# Greasy Pocket, Charged Rim: Redesigning a Minibinder Side Chain by Side Chain

The target is a DUF1436 family protein from Ralstonia, and the sequence shown may be only one domain of it. Its binding site poses a mixed chemical problem. Met26, Leu27, Phe67 and Phe71 form a greasy patch that water should leave readily. Around it sit charged residues of both signs: Asp28, Glu80 and Asp126 are negative, while Lys72, Lys118 and Lys123 are positive. Further along, Trp107 stands near a loop containing Gly130 and Leu131. A binder must satisfy grease and charge side by side.

Every structure here, and the direction of every change in binding, is computed; no measurement confirms any of it.

Target sequence: MEKIDAVANAYFNEDFFYICTMSQGMLDYVDPDAAPHYLEPGANDAELGEALRLALRESKCVSAENFQNLFKSGVIQNAEQERVAAVMARYGYKTKRAMYKNMRCCWIKLQGGVIEIKPTFHKSMDSYTGLSSGGPEIIHLKDAVSDAEVGAALREGFARCTGAL

The binder is an 89-residue minibinder, and its starting sequence is the first "best design so far".

Starting binder: EDVFIALARLLEDEEDKKLVYEIIRVFRRVARRAKKLKKAKSEEEKERIKREIKEDVRELERLLKKLKDKWFARELSQRIDEMILEALG

A model of the two together, with the target as the first chain:
Amino acid sequence: MEKIDAVANAYFNEDFFYICTMSQGMLDYVDPDAAPHYLEPGANDAELGEALRLALRESKCVSAENFQNLFKSGVIQNAEQERVAAVMARYGYKTKRAMYKNMRCCWIKLQGGVIEIKPTFHKSMDSYTGLSSGGPEIIHLKDAVSDAEVGAALREGFARCTGAL
Amino acid sequence: EDVFIALARLLEDEEDKKLVYEIIRVFRRVARRAKKLKKAKSEEEKERIKREIKEDVRELERLLKKLKDKWFARELSQRIDEMILEALG
């Protein structure tokens, strides 16, 4: 029924916030043309909200044919590997496991003038699920609210994240 | 759903294709059971269907872990989670 207008993923592990644009093909993928947003743990709500809105703004929908080309070329997979390496270098992690330790993830979508922030359960490494027993409630915001309200909601989303690592 | 069949065709590895078709079959069963759960009249029936869905979700997780293409598996898993959440309401 409702077309999803924009998608983003947000991560937080006590050392940094990382917010990236997801684009929509046959599967969602980290958009290689949209620069990720790094924020320090001391970032305020307005800074978080602004970063999330910027990430959502760059989200695209691509045709199935374009997605197939992106997937088969390996550009999506290679870009993600490069981003992981860049984050590890930026913050001094020696392994992916160290970087993903205590890493919380929220899935965000903009649909019908509403921002939805979905807290997730951390399974292991970069693996997360939105399905968990007694799972936390999705946070809903009108798109028109302030950046600070968006950032506060994202911070609450991270507080609701659960997981075993 | 037709998107899932198209997704399987993207994969070159025949074992991964087979796994995606099996994942589709289990997902469709979850979707049917989610509809039955919404229409269930007794608490006993609701609890039985919830257990069946939990078993299916565990099977989906098992199948997804077997995929050799790890990027594909992760993104497909997220898509399936979102679809299951939507189906459950």

## The Trp107 edge and the greasy pocket

Weaker or stronger: the binder with p.Gln78Met + p.Arg79Lys? Both residues sit on binder helix 4. Gln78 lies against the target's Trp107, and the side chain of Arg79 hydrogen-bonds to the backbone of the target's Met26.

Prediction: Neither. Met78 still rests on Trp107, while Lys79 swaps the hydrogen bond for contact with the target's Leu27. Small gains and losses probably offset each other. The starting design remains the best design so far.

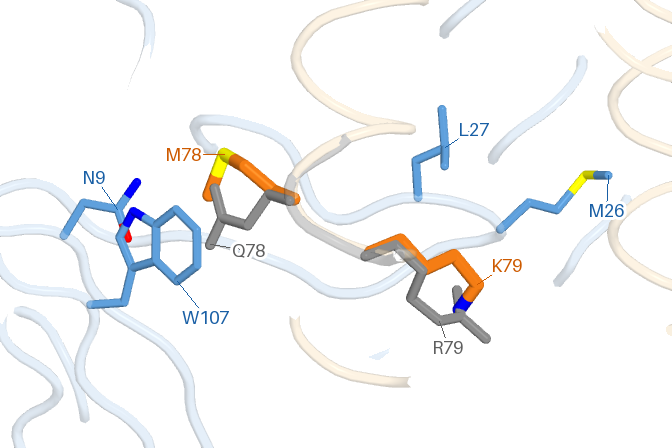
Close-up of p.Gln78Met + p.Arg79Lys beside the target's Asn9, Met26, Leu27 and Trp107, with old side chains gray, new ones orange and target residues blue. Each close-up shows one of several predicted models, with close polar atoms joined by dashes; a bond that most other predictions lack is treated as absent in the text.

Does the p.Leu7Ile + p.Leu10Phe variant retain less affinity for the target than the best design so far? Both leucines are on binder helix 1. Leu7 touches the target's Met26 and Leu27; Leu10 reaches Met26, Phe67, Gln68 and Phe71.

Prediction: Yes, it retains far less, so the candidate is set aside. Yet Ile7 keeps its contacts, Phe10 keeps its own and adds the target's Lys72, and binder Val3 gains Met26. The contacts do not explain the large drop.

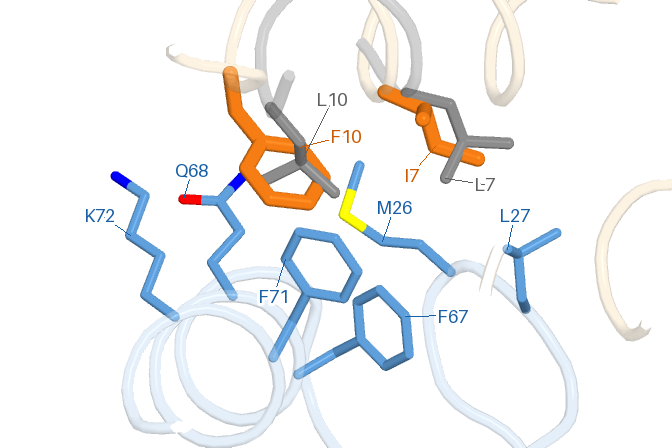
Close-up of p.Leu7Ile + p.Leu10Phe with the target's Met26, Leu27, Phe67, Gln68, Phe71 and Lys72.

How does the p.Leu10Arg + p.Glu82Ile substitution alter the interaction between the binder and the target? Leu10 fills the greasy patch as before. Glu82, on helix 4, touches the target's Trp107 but lies near Asp28, which carries the same charge.

Prediction: The interaction is greatly diminished, and the best design so far stands. The binder shifts its pose. Arg10 touches Met26 and hydrogen-bonds to Gln68 but leaves both phenylalanines; Ile82 keeps Trp107, and binder Trp71 loses Phe67. A charged side chain probably suits this greasy patch poorly.

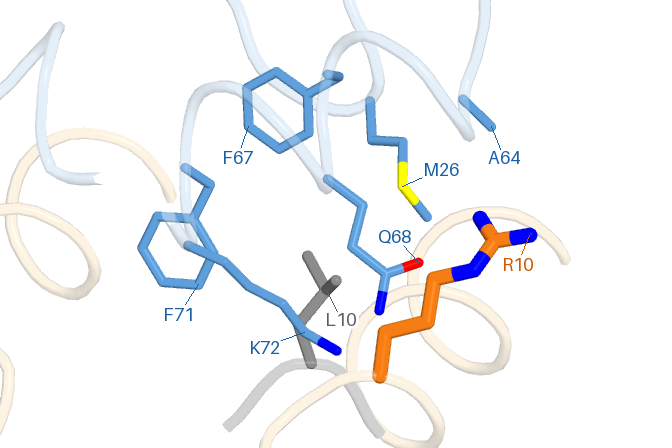
Close-up of p.Leu10Arg with the target's Met26, Ala64, Phe67, Gln68, Phe71 and Lys72.

## Helix 4 and its neighbours

Weaker or stronger: the binder with p.Glu61Pro + p.Phe72Asn + p.Leu76Gln + p.Gln78Glu? Glu61, on helix 3, grazes the target's Lys123. The others are on helix 4: Phe72 lies against the target's Leu27 and Phe71, Leu76 brushes Leu27, and Gln78 covers Trp107.

Prediction: Weaker, by a wide margin; nothing is carried forward. The modelled complex is too uncertain to read new contacts from. One likely contributor is Asn72, a polar residue where an aromatic one met greasy neighbours.

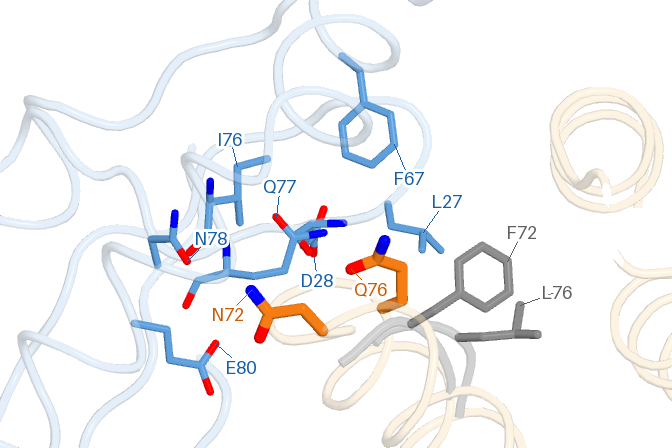
Close-up of p.Phe72Asn + p.Leu76Gln, the variant laid onto the earlier design's pose, with the target's Leu27, Asp28, Phe67, Ile76, Gln77, Asn78 and Glu80.

Does the p.Leu7Tyr + p.Val57Tyr + p.Trp71Phe + p.Glu75Val variant retain less affinity than the best design so far? Leu7 touches the target's Met26 and Leu27, and Val57, on helix 3, touches Leu131. On helix 4, Trp71 spans Tyr29, Phe67, Phe71, Ile76 and Gln77 and hydrogen-bonds to Glu80; Glu75 touches Leu27 but sits near like-charged Glu80.

Prediction: Yes, it retains less, and the best design so far is kept. Tyr7 and Tyr57 add hydrogen bonds, to the Met26 backbone and to Lys123 and Thr129. Val75 keeps Leu27, but Phe71 of the binder loses Tyr29, Phe67 and the Glu80 hydrogen bond, and binder Glu82 leaves Trp107. The smaller ring, unable to hydrogen-bond, may cost more than the tyrosines add.

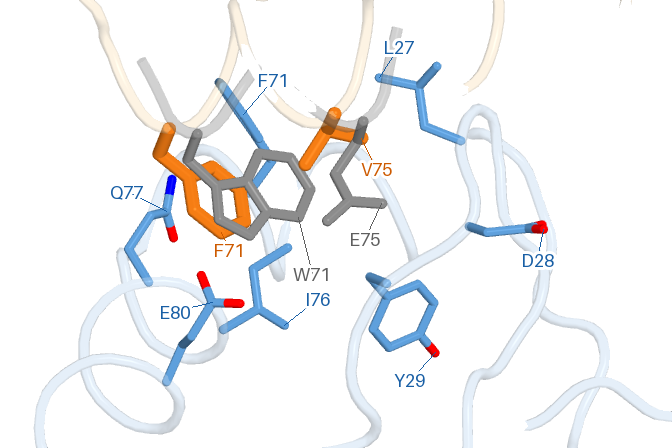
Close-up of p.Trp71Phe + p.Glu75Val with the target's Leu27, Asp28, Tyr29, Phe71, Ile76, Gln77 and Glu80.

How does the p.Leu7Met + p.Leu10Tyr substitution alter the interaction? Here the two helix 1 leucines change again, Leu7 from its place on the target's Met26 and Leu27, Leu10 from Met26, Phe67, Gln68 and Phe71.

Prediction: The interaction is greatly diminished, and the leucines stay. Met7 trades Leu27 for Phe67 and Phe71. Tyr10 hydrogen-bonds to Gln68 and touches Phe71 and Lys72 but gives up Met26 and Phe67, while binder Val3 gains Met26. Tyrosine's added size and polarity may fit this patch badly.

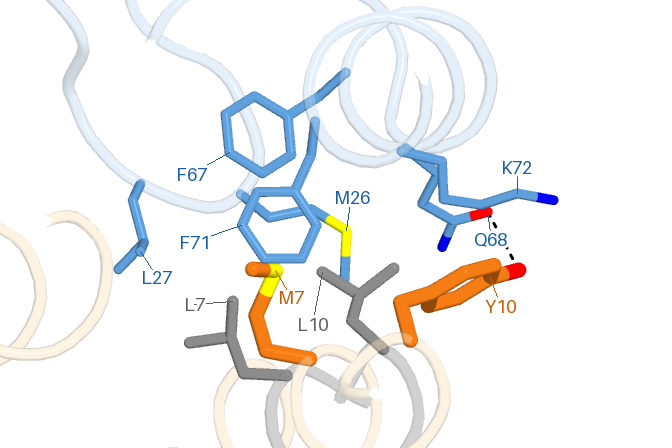
Close-up of p.Leu7Met + p.Leu10Tyr with the target's Met26, Leu27, Phe67, Gln68, Phe71 and Lys72.

Weaker or stronger: the binder with p.Glu61Asn + p.Arg79Tyr? Glu61 makes only slight contact with the target's Lys123, and the Arg79 side chain hydrogen-bonds to the Met26 backbone.

Prediction: Neither, so the best design so far is unchanged. Asn61 still only skims Lys123, and Tyr79 rests on Leu27 instead of bonding to Met26. Elsewhere, binder Arg74 gains Ser127, Ser77 hydrogen-bonds to Lys123, Gln78 gains Tyr128, and Glu75 is no longer close to Glu80. These gains may offset the lost hydrogen bond.

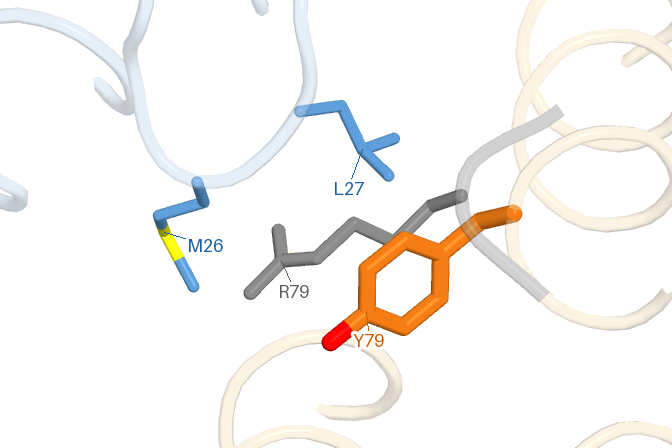
Close-up of p.Arg79Tyr with the target's Met26 and Leu27.

## From the pocket to the Gly130 loop

Does the p.Ala6Gly + p.Leu10Lys + p.Asp69Gln + p.Glu82Asp variant retain less affinity than the best design so far? On helix 1, Ala6 grazes the target's Met26 and Leu10 fills the greasy patch. Asp69, in a loop, brushes Phe71. Glu82 touches Trp107 near like-charged Asp28.

Prediction: Yes, far less, and none of the four mutations is kept. Lys10 holds Phe71 but sits near the target's Lys72, and this clash of like charges probably hurts. Gly6 loses its contact, Gln69 meets Gln77, and the Asp82 side chain hydrogen-bonds to the Gly130 backbone. Binder Val3 and Phe4 gain contacts around Leu27, but Trp71 loses Phe67 and Phe72 loses Leu27.

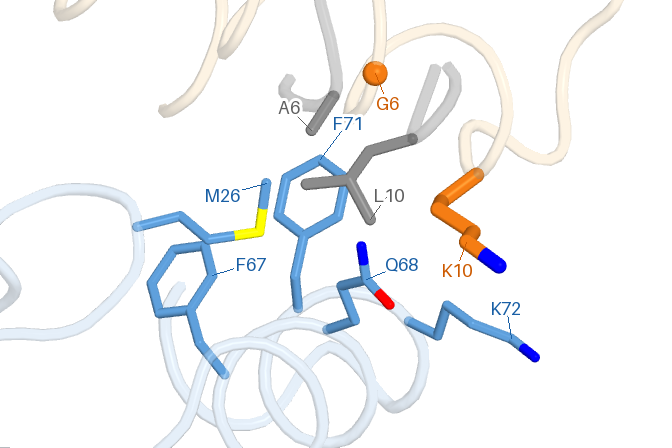
Close-up of p.Ala6Gly + p.Leu10Lys with the target's Met26, Phe67, Gln68, Phe71 and Lys72.

How does the p.Val57Pro + p.Arg74Val + p.Leu76Ile + p.Glu82Arg substitution alter the interaction? Val57 touches the target's Leu131. On helix 4, Arg74 forms salt bridges with Glu80 and Asp126, Leu76 skims Leu27, and Glu82 lies by Trp107 and Asp28.

Prediction: The interaction is greatly diminished, and the best design so far remains. No reliable placement emerges, so new contacts cannot be described. Uncharged Val74 cannot form the salt bridges of Arg74, a plausible part of the loss.

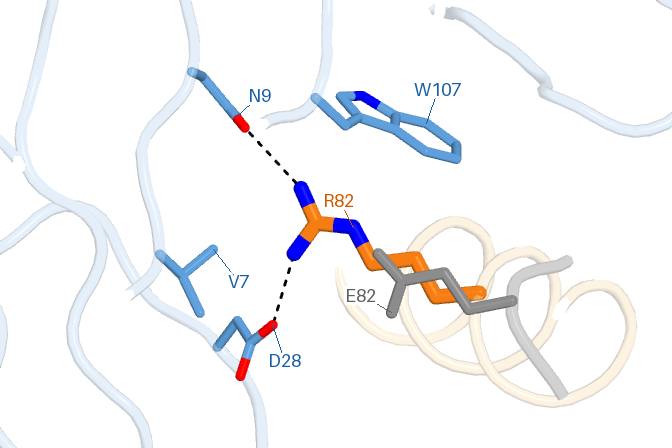
Close-up of p.Glu82Arg with the target's Val7, Asn9, Asp28 and Trp107.

Weaker or stronger: the binder with p.Leu10Ile + p.Asp81Tyr? Leu10 occupies the greasy patch. Asp81, on helix 4, touches the target's Trp107 and Leu131, and its side chain hydrogen-bonds to Thr129 and to the Gly130 backbone.

Prediction: Weaker, and greatly so; both original residues stay. The pose is again too doubtful to show new contacts. Tyr81 replaces a compact, charged side chain with a bulky aromatic one, which may disturb the polar loop contacts.

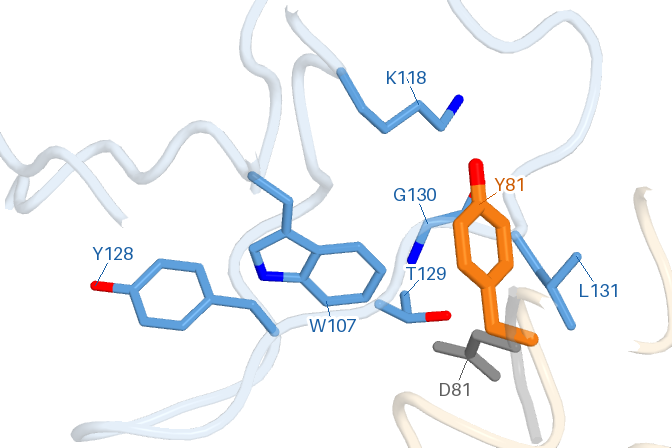
Close-up of p.Asp81Tyr, the variant laid onto the earlier design's pose, with the target's Trp107, Lys118, Tyr128, Thr129, Gly130 and Leu131.

## The Glu80 side and the far loops

Does the p.Glu12Asp + p.Glu75Ala variant retain less affinity than the best design so far? Glu12, in a binder loop, has no lasting contact with the target. Glu75 touches the target's Leu27 but lies near Glu80, with the same charge.

Prediction: No, it holds more, and both mutations are carried forward in a new best design so far. Ala75 keeps Leu27, Asp12 shows no lasting contact here, and binder Leu85 gains Lys118. Removing the negative charge facing Glu80 is a likely help, though the two mutations are not tested apart.

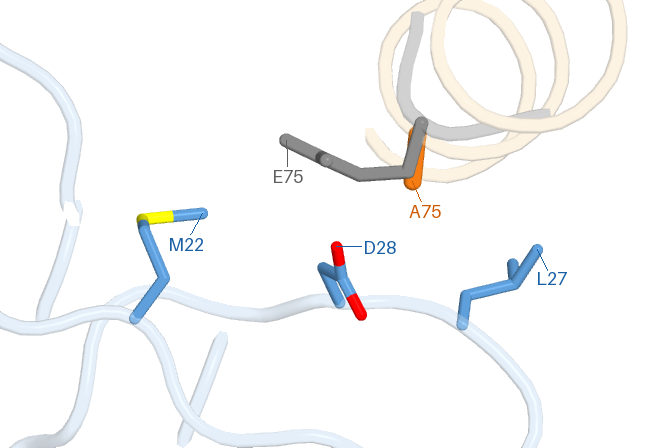
Close-up of p.Glu75Ala with the target's Met22, Leu27 and Asp28.

How does the p.Lys65Arg + p.Gly89Gln substitution alter the interaction? Neither Lys65, on helix 3, nor Gly89, at the chain's end, has a lasting contact with the target.

Prediction: It leaves the interaction essentially unaltered, and the best design so far is kept. Arg65 remains clear of the target and Gln89 only skims Ile138, probably too little to matter.

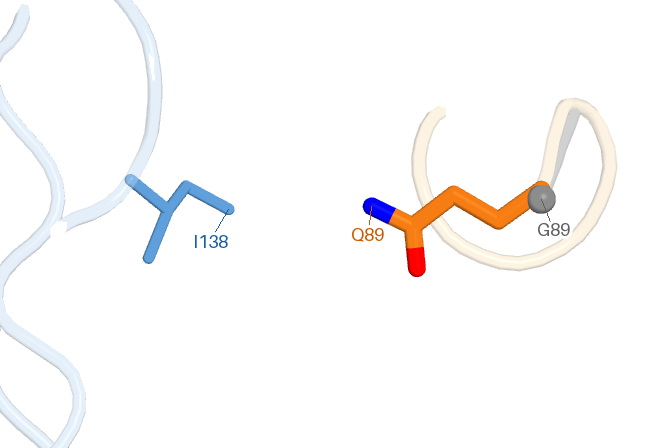
Close-up of p.Gly89Gln with the target's Ile138.

Weaker or stronger: the binder with p.Val3Ala + p.Asp81Leu + p.Glu82Gly + p.Glu86Ala? Val3 grazes the target's Met26. Asp81 touches Trp107, Thr129 and Leu131, with side-chain hydrogen bonds to Thr129 and the Gly130 backbone. Glu82 lies by Trp107 and Asp28, and Glu86 skims Met1.

Prediction: Weaker, by a large margin, so all four are dropped. The pose shifts. Leu81 moves onto Leu27, Tyr29, Phe67 and Phe71; Ala3 and Gly82 lose contact, and Ala86 skims Gln77. Binder Gln78 hydrogen-bonds to Asn9, but Leu10 loses Met26, Leu11 loses Phe71 and Arg74 loses its Asp126 salt bridge. Greasy Leu81 cannot replace Asp81's hydrogen bonds, which may favor the shift.

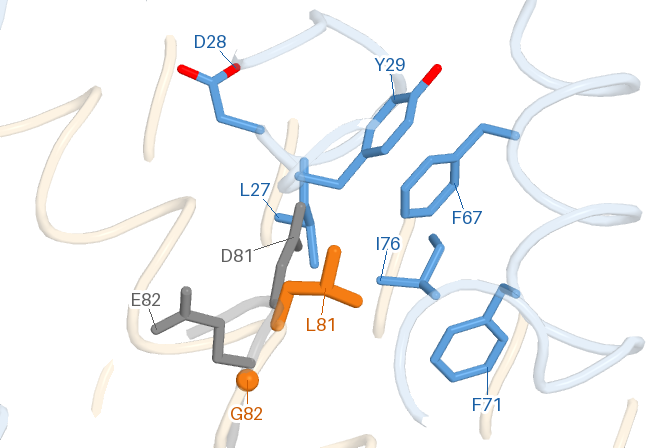
Close-up of p.Asp81Leu + p.Glu82Gly, the old binder laid onto the new pose, with the target's Leu27, Asp28, Tyr29, Phe67, Phe71 and Ile76.

Does the p.Val3Ala + p.Ala75Ile + p.Asp81Glu + p.Ile84Leu variant retain less affinity than the best design so far? Val3 grazes Met26, Ala75 touches Leu27, and Ile84 touches Leu131. Asp81 holds Trp107 and the loop, including its hydrogen bonds to Thr129 and Gly130.

Prediction: Yes, far less, and the previous design is retained. Ile75 and Leu84 keep their contacts, but Ala3 loses its own. Glu81 touches Thr129 and Leu131 without the hydrogen bonds or Trp107. Binder Val57 loses Leu131, and Trp71 loses Tyr29 and Phe67. Glutamate's extra length may spoil the fit at 81, despite its matching charge.

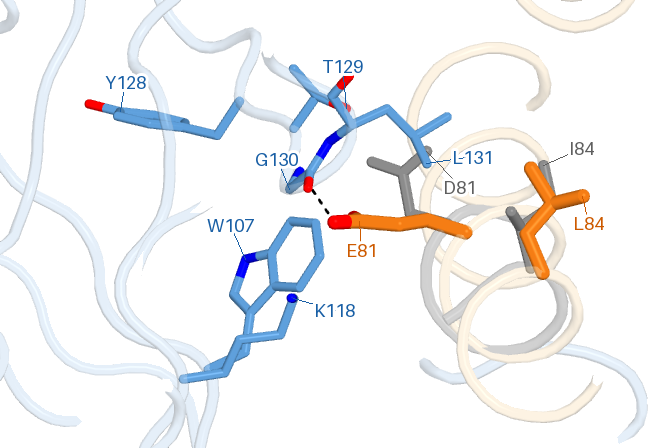
Close-up of p.Asp81Glu + p.Ile84Leu with the target's Trp107, Lys118, Tyr128, Thr129, Gly130 and Leu131.

## The Trp107 edge again, and the binder's other faces

How does the p.Ile24Thr + p.Glu52Leu + p.Gln78Lys + p.Leu85Ile substitution alter the interaction? Ile24, on helix 2, and Glu52, on helix 3, have no lasting target contact. On helix 4, Gln78 covers the target's Trp107, and Leu85 touches Lys118, Gly130 and Leu131.

Prediction: The interaction is enhanced, and all four mutations enter the new best design so far. Lys78 keeps Trp107, hydrogen-bonds to Asn9 and forms a salt bridge with Asp28. Ile85 keeps Gly130 and Leu131 but loses Lys118; Thr24 and Leu52 stay clear of the target. Lysine's positive charge opposite Asp28 is the likeliest help, though no variant isolates it.

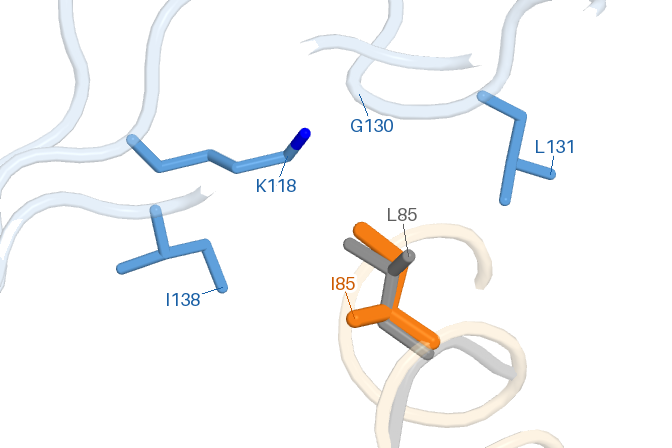
Close-up of p.Leu85Ile with the target's Lys118, Gly130, Leu131 and Ile138.

Weaker or stronger: the binder with p.Glu1Ser + p.Lys36Arg? Glu1, in the loop at the chain's start, and Lys36, on helix 2, both lack lasting contact with the target.

Prediction: Neither, and the best design so far stays as it is. Ser1 and Arg36 also remain clear of the target, consistent with the lack of change.

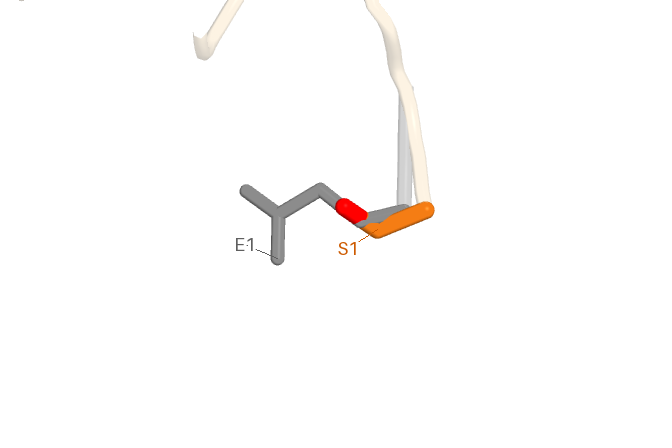
Close-up of p.Glu1Ser, with no target residue close enough to be drawn.

Does the p.Arg25Val + p.Lys54Met variant retain less affinity than the best design so far? Arg25, on helix 2, and Lys54, on helix 3, likewise sit away from the target.

Prediction: No, it retains about the same, and neither mutation is adopted. Val25 and Met54 make no lasting target contact either, so the interface has little reason to change.

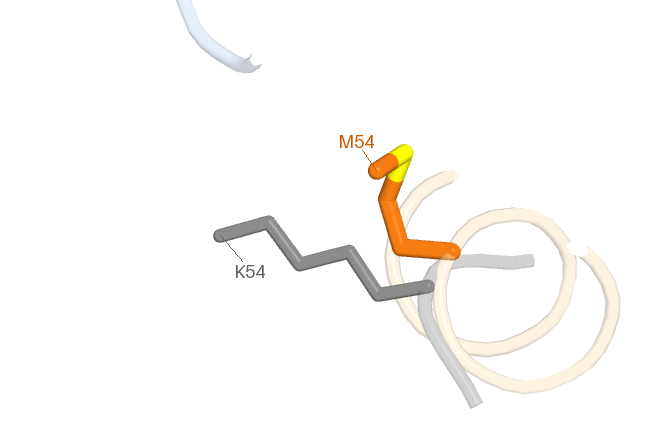
Close-up of p.Lys54Met, with no target residue close enough to be drawn.

The overall best is therefore the design carrying p.Glu12Asp + p.Ile24Thr + p.Glu52Leu + p.Glu75Ala + p.Gln78Lys + p.Leu85Ile, predicted to bind better than the start.

Final binder: EDVFIALARLLDDEEDKKLVYEITRVFRRVARRAKKLKKAKSEEEKERIKRLIKEDVRELERLLKKLKDKWFARALSKRIDEMIIEALG

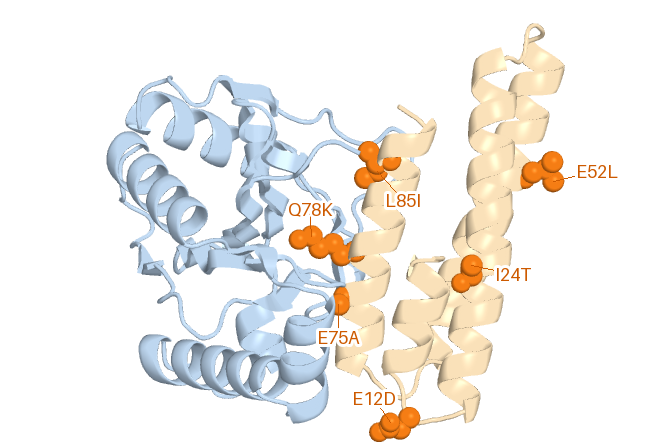
The whole final complex, with the target pale blue, the binder pale orange and the side chains that differ from the start shown as orange spheres.

## What this target wants from a binder

For the greasy patch, the predictions favor leucine at binder positions 7 and 10, tryptophan at 71 and phenylalanine at 72. Position 10 looks the most demanding: phenylalanine, tyrosine, isoleucine, arginine and lysine all accompany large predicted losses, though always alongside other mutations. Keeping a contact list intact is no guarantee, as Phe10 shows.

For the charged rim, they favor arginine at 74, facing Glu80 and Asp126, and lysine at 78, facing Asp28 and resting on Trp107. Small, neutral alanine suits 75, near Glu80; valine and isoleucine appear there only in weaker combinations. In the final model, Asp12 also pairs with the target's Lys72.

At the loop, aspartate at 81 appears hard to replace: tyrosine, leucine and glutamate all come with large losses. Valine at 57 and isoleucine at 84 and 85 supply greasy contact with Leu131. Glu82 is best left alone despite its closeness to Asp28, since every combination that changes it fares far worse.

Position 79 tolerates lysine or tyrosine, and swaps at residues far from the target mostly change little. The predictions advise against charge in the greasy patch, like charges face to face, and proline within helix 3, though these warnings come from combined mutations and remain tentative.